Engineer: The target is a MarR family winged helix-turn-helix transcriptional regulator from Kocuria, possibly just one domain: MFVDLLLTAAREFHVCQGEDPGIIELTATETNVMRFLDSHPGATPSEAAAATGLRRSNLSAALRALEHKGLVERAGDDRDRRSVRLHPTPLAQTNLARLHALWRRALEEALEGDRSGLDEAVDLLARLEAGRARARTRSAGAP

The starting binder is a nanobody: QVQLVESGGGLVQPGRSLRLSCAASGYDGIIAYMAWYRQAPGKQRELVASIYYTGYTEYADSVKGRFTISRDNGKNTVYLQMNSLKPEDTAVYYCNVGALRYWGQGTQVTVSS

Here is the predicted structure of the unmutated complex.
Amino acid sequence: MFVDLLLTAAREFHVCQGEDPGIIELTATETNVMRFLDSHPGATPSEAAAATGLRRSNLSAALRALEHKGLVERAGDDRDRRSVRLHPTPLAQTNLARLHALWRRALEEALEGDRSGLDEAVDLLARLEAGRARARTRSAGAP
Amino acid sequence: QVQLVESGGGLVQPGRSLRLSCAASGYDGIIAYMAWYRQAPGKQRELVASIYYTGYTEYADSVKGRFTISRDNGKNTVYLQMNSLKPEDTAVYYCNVGALRYWGQGTQVTVSS
Repeated sequence: MFVDLLLTAAREFHVCQGEDPGIIELTATETNVMRFLDSHPGATPSEAAAATGLRRSNLSAALRALEHKGLVERAGDDRDRRSVRLHPTPLAQTNLARLHALWRRALEEALEGDRSGLDEAVDLLARLEAGRARARTRSAGAP
Repeated sequence: QVQLVESGGGLVQPGRSLRLSCAASGYDGIIAYMAWYRQAPGKQRELVASIYYTGYTEYADSVKGRFTISRDNGKNTVYLQMNSLKPEDTAVYYCNVGALRYWGQGTQVTVSS
């Protein structure tokens, strides 16, 4: 029950992007990559793949799409022109702000102004995220 | 860019106390998860304590009753009060936010006679 509801809610908030024509829509994979890059401007593709858990081919496809949408720029490393550093553009920052405003509004509307239980839900989701991350670390062969 | 700055480590005698601090900057949005991990030589990094947005806490069994994690949301800072320190608490202590995504550089805690 809970996981099914979680996946359904995530899909609902993902698809609501289309309600604002000023938002550049992202796939779930593209959103994951953009959230990482927003917090780590100048990351390499290898760092982005490791952090997102994406295979290199899926990451490359997401980066090409994001570049085409004007949301990510590739820059050469000053010390090694073969190295690539990834930067969110100013448009990406604007788009993220619009997404956050849309999501906040959609959440408020869905709850009809009643925030009871929301802070506890945040805690539960954070516990799930941390627990899953630790499990992945153990499964990756850590002693 | 997220930066975590740890402080408060040192060398102390068994039975004494230390207080660790970690200030987070450059984090966009709410920091829902803050934690302290530690790594002794030759061992895996292990969870010591975690604290969530509402103040809900979790502790490793080995530190329950001796260590207290707390946070200041206004300063995006997490603390670890370590009382009744034992030699087996000797480790590098790492601040973590974002469910294993962001880590501090580590601060050494040494408990020795």

Where does it sit?

Analyst: Mainly along the target's helix from Asp119 to Arg134, where small hydrophobic residues lie among charged ones, and also near the target's Ser39 and His40. Numbering is sequential along each chain, not by an antibody scheme. All structures and effects on binding here are computed, not measured. Each design is compared with the parent, the best one so far.

Engineer: What does A32Y+Y53L+G98N do, with an edit in each CDR?

Analyst: It is expected to enhance affinity, and it becomes the parent. Ala32 only grazes the target's Val122 and Ala126, whereas Tyr32 rests against both and hydrogen-bonds to Glu129. Leu53 keeps the old tyrosine's contact with Asp119 and backbone hydrogen bond to Asp123, and adds Val122. Asn98 makes no lasting contact, nor does the glycine it replaces. Fuller burial of Val122 may explain the gain, but no single edit can take credit.

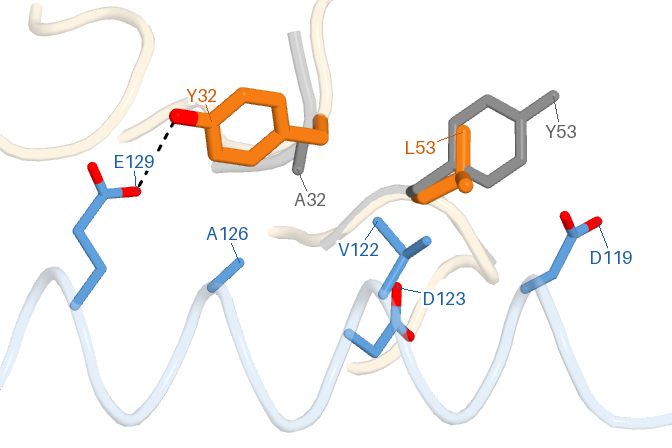
Y53L and A32Y beside the target's Asp119, Val122, Asp123, Ala126 and Glu129, with old side chains gray, new ones orange and target residues blue. Dashes in these pictures mark polar contacts in a single prediction; only those that persist from model to model count as bonds in the text.

Engineer: And A99I, in CDR3?

Analyst: Predicted affinity is essentially unchanged, so the parent stays. Ile99 keeps alanine's contacts with the target's Glu129 and Ala130 and also reaches Ala126. However, the binder's Tyr33 loses Ala130, Tyr37 loses Arg134, and Glu58 loses its salt bridge to Arg127. The extra bulk seems to trade contacts away elsewhere.

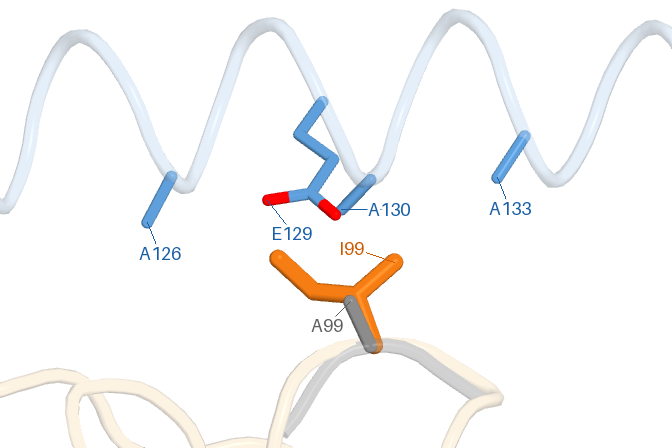
A99I with the target's Ala126, Glu129, Ala130 and Ala133.

Engineer: How about Y52Q+L53Y in CDR2?

Analyst: That is expected to hurt badly, and no reliable placement emerges. In the parent, Tyr52 spans the target's Asp123, Ala126 and Arg127, while Leu53 covers Asp119 and Val122. The starting design accommodates Tyr53, so suspicion falls on replacing the broad ring at 52 with a flexible glutamine.

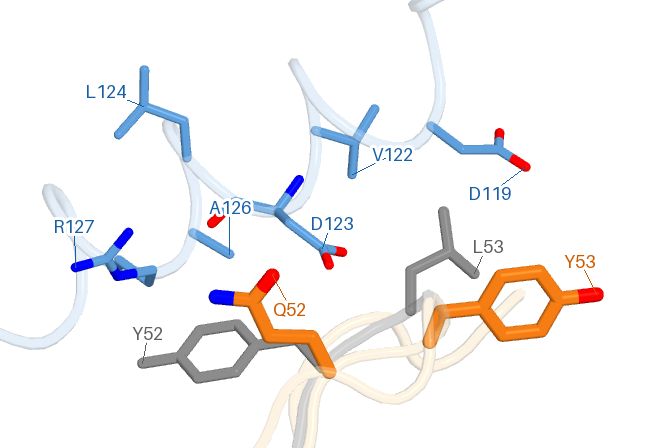
Y52Q+L53Y laid onto the parent's pose, near the target's Asp119, Val122, Asp123, Ala126 and Arg127.

Engineer: What happens with Y32A+Y33E in CDR1?

Analyst: It is expected to be a much weaker binder. Ala32 gives up the hydrogen bond to the target's Glu129 and only brushes Val122 and Ala126. Tyr33 lies against Ala130, but Glu33 merely skims Ala126. Removing both rings probably uncovers the helix's hydrophobic strip, which a carboxylate suits poorly.

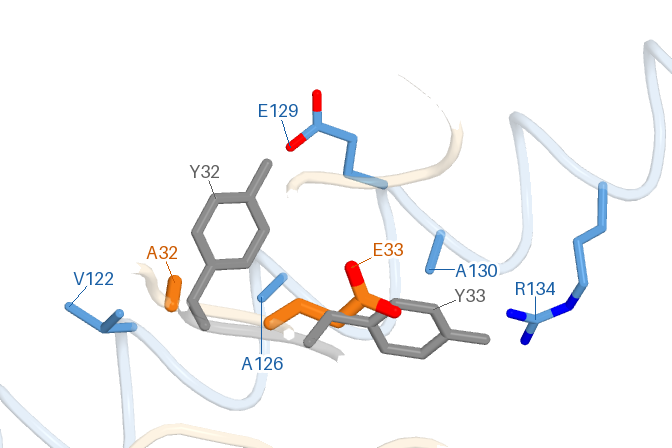
Y32A+Y33E with the target's Val122, Ala126, Glu129, Ala130 and Arg134.

Engineer: And Y52E alone?

Analyst: The predicted effect is strongly negative, leaving the binding mode uncertain. This isolates position 52. Glutamate might seem a partner for the target's Arg127, but it cannot cover Ala126 as a ring does, and it would bring negative charge close to Asp123. Either could contribute.

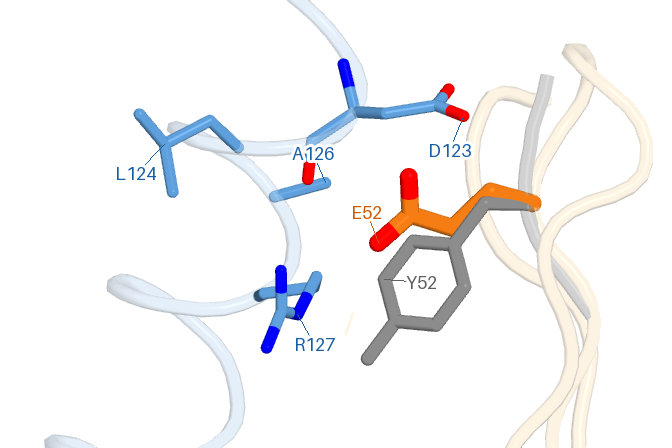
Y52E laid onto the parent's pose, beside the target's Asp123, Ala126 and Arg127.

Engineer: What about Y33M+Y52N?

Analyst: This pair is expected to reduce affinity sharply, and the complex cannot be modelled with confidence. It removes the ring over the target's Ala130 and the one across Asp123, Ala126 and Arg127. Asparagine is uncharged, so lost aromatic surface is a plausible cause, though methionine's share is unknown.

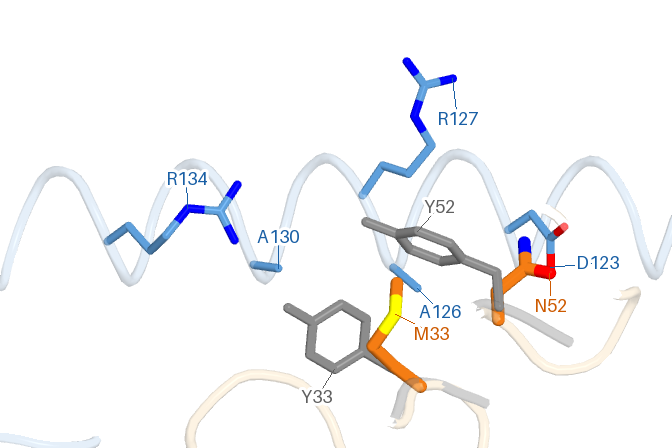
Y33M+Y52N laid onto the parent's pose, with the target's Asp123, Ala126, Arg127, Ala130 and Arg134.

Engineer: How does Y52D+L100W fare?

Analyst: It is expected to be a far weaker binder, without a dependable pose. The parent's Leu100 sits against the target's Ala133 and Arg134, where tryptophan could be too large. But an acid replacing Tyr52 may suffice to explain the loss, so this says little about position 100.

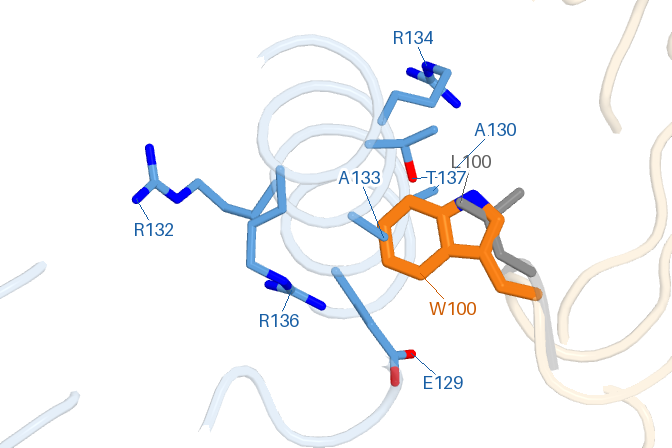
L100W laid onto the parent's pose, near the target's Ala130, Ala133 and Arg134.

Engineer: And Y56N+R101V, in CDR2 and CDR3?

Analyst: The predicted effect is positive, making this the new parent. Tyr56 leans on the target's Arg127, while Asn56 instead hydrogen-bonds to Asp123. Arg101 has a backbone hydrogen bond to His40 but lies near the like-charged Arg35, whereas Val101 settles against Ala51. The pose shifts, with the binder's Tyr33 gaining Ala126 and Leu100 leaving Ala133. Less repulsion and the new hydrogen bond could both contribute.

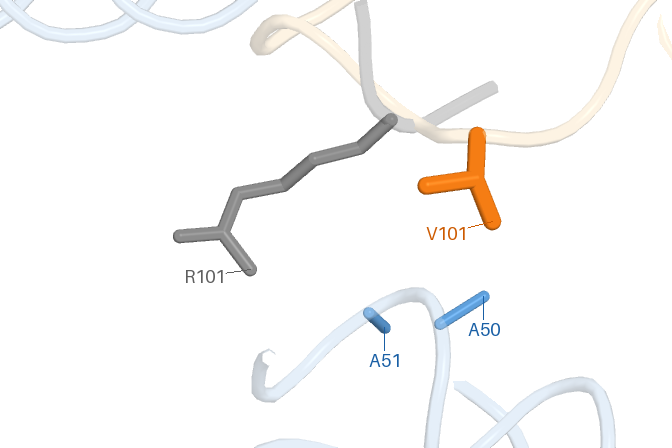
R101V with the old binder laid onto the new pose, beside the target's Ala50 and Ala51.

Engineer: What does Y32W+L53V give?

Analyst: It is expected to hurt considerably, and the placement becomes unreliable. Both parent residues touch the target's Val122. Tryptophan is bulkier and lacks the hydroxyl Tyr32 offers Glu129, while valine has less reach than leucine. The fit there may be exacting, but the edits cannot be separated.

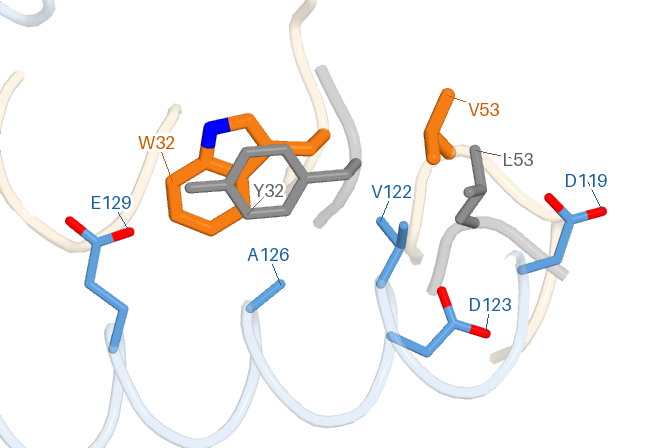
Y32W+L53V with the target's Asp119, Val122, Asp123, Ala126 and Glu129.

Engineer: And N98D+A99W in CDR3?

Analyst: A large drop in affinity is expected, with no trustworthy pose. The parent's Asn98 just grazes the target's Glu129, which could repel aspartate. Ala99 fits against Glu129 and Ala130, and although isoleucine is tolerated in an earlier parent, tryptophan may exceed the room available.

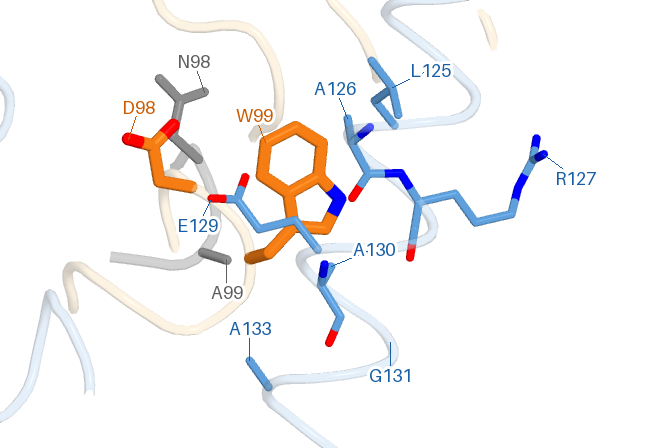
N98D+A99W laid onto the parent's pose, near the target's Ala126, Glu129 and Ala130.

Engineer: How about Y33R+Y52F?

Analyst: The predicted effect is heavily negative, and no convincing complex forms in the model. Arginine puts a charge where Tyr33 covers the target's Ala126 and Ala130. Phenylalanine keeps the ring facing Asp123, Ala126 and Arg127 but drops the hydroxyl. Arg33 looks the likelier cause, though that leaves open whether Phe52 would do.

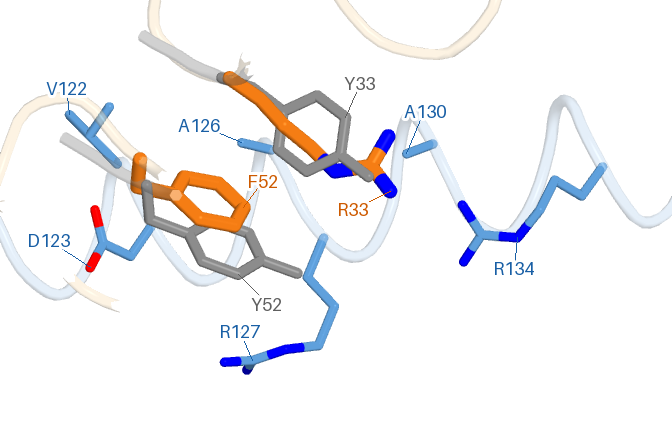
Y33R+Y52F laid onto the parent's pose, with the target's Asp123, Ala126, Arg127, Ala130 and Arg134.

Engineer: What about Y32F+Y102V?

Analyst: It is expected to reduce affinity. Phe32 still covers the target's Val122 and Ala126 but cannot hydrogen-bond to Glu129. Tyr102 lies against His40 and Glu47, while Val102 only brushes His40, and the neighboring Val101 moves from Ala51 to His40. Either edit might be responsible.

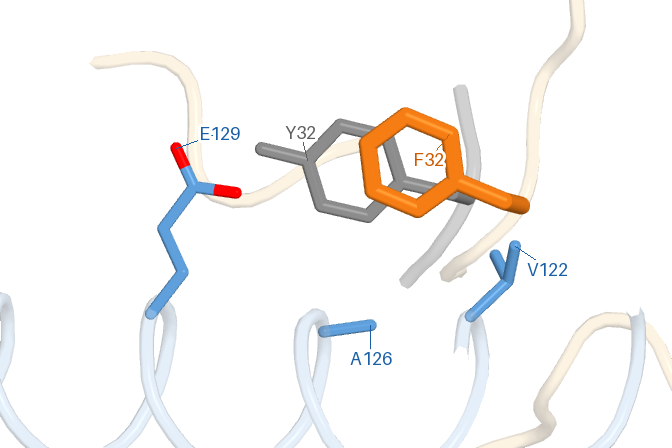
Y32F with the target's Val122, Ala126 and Glu129.

Engineer: And Y102G by itself?

Analyst: It is expected neither to help nor to hurt appreciably, so the parent is kept. Gly102 loses the target's Glu47 and hardly meets His40, while the binder's Val101 gives up Ala51 and gains a backbone hydrogen bond to His40. The ring at 102 appears dispensable, which suggests, without proving, that the previous design suffers from losing Tyr32's hydroxyl.

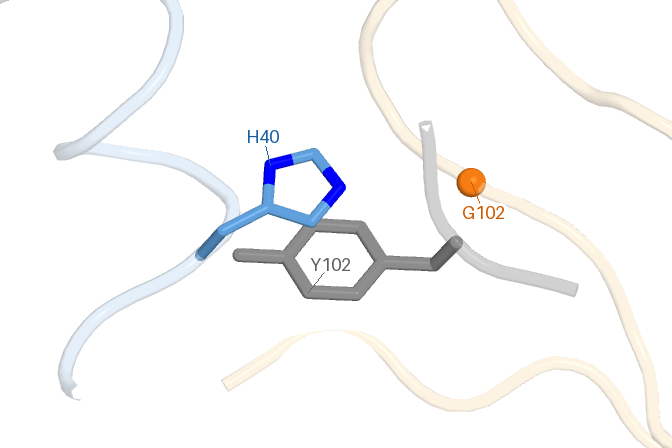
Y102G with the old binder laid onto the new pose, beside the target's His40.

Engineer: What comes of G26Q+Y33W+L100S?

Analyst: It is expected to be a much weaker binder, with its position unresolved. In the parent, Gly26 skims the target's Ser39 and Pro41, Tyr33 covers Ala126 and Ala130, and Leu100 now rests on His40. Glutamine and tryptophan could crowd their sites, while serine removes hydrophobic surface. The contacts do not single out a cause.

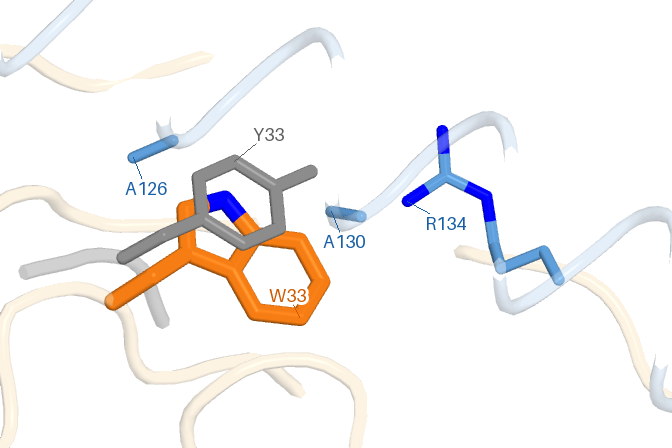
Y33W laid onto the parent's pose, near the target's Ala126, Ala130 and Arg134.

Engineer: And D28K, in CDR1?

Analyst: That is expected to help, and it is carried forward. Lys28 preserves aspartate's backbone-to-backbone hydrogen bond with the target's Ser39 and adds contact with Ser39 and Pro41, as suits its long aliphatic stem. Asp28 lies near the target's Asp38 in the starting design, so reversing the charge may also help, although no salt bridge appears.

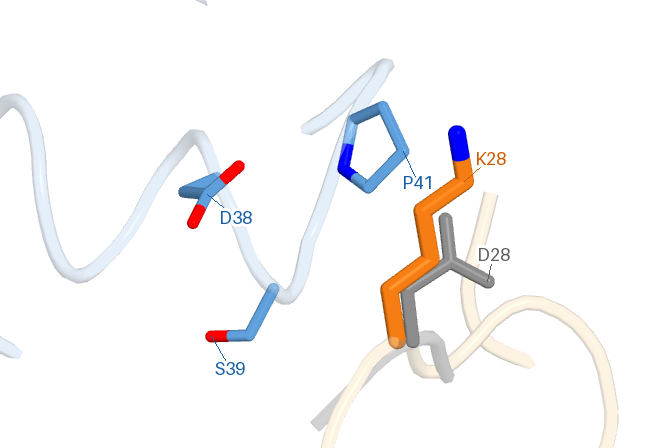
D28K with the target's Asp38, Ser39 and Pro41.

Engineer: Which design is best overall?

Analyst: The one carrying D28K+A32Y+Y53L+Y56N+G98N+R101V, which has a confidently modelled interface and is expected to be a far stronger binder than the start: QVQLVESGGGLVQPGRSLRLSCAASGYKGIIYYMAWYRQAPGKQRELVASIYLTGNTEYADSVKGRFTISRDNGKNTVYLQMNSLKPEDTAVYYCNVNALVYWGQGTQVTVSS

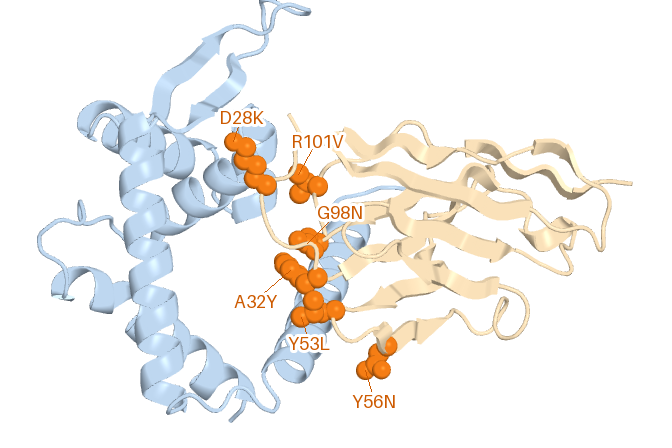
The final complex, with the target pale blue, the binder pale orange and side chains that differ from the start as orange spheres.

Engineer: So what does this target want from a binder?

Analyst: The predictions favor aromatic cover along its helix: Tyr32 over Val122 and Ala126 with a hydroxyl for Glu129, Tyr33 over Ala126 and Ala130, and Tyr52 across Asp123, Ala126 and Arg127. Tyr52 has the most direct support, since Tyr32 and Tyr33 change only alongside other edits. Around them, the binder's Leu53 covers Val122, Thr54 hydrogen-bonds to Asp123, Glu58 pairs with Arg127, and framework Tyr37 and Leu47 meet Arg134.

At the second patch, they favor Lys28 against the target's Ser39 and Pro41, and a small hydrophobic Val101 against Glu47, Ala50 and Ala51. The binder's Val2, Tyr27 and Leu100 gather around His40, while position 102 can do without its ring.

They argue against an acid at 52 and, less directly, against small polar residues there, charge at 33, and tryptophan at 32, 33 or 99. Alanine is enough at 99, and like charges near the target's Arg35 and Asp38 seem best avoided.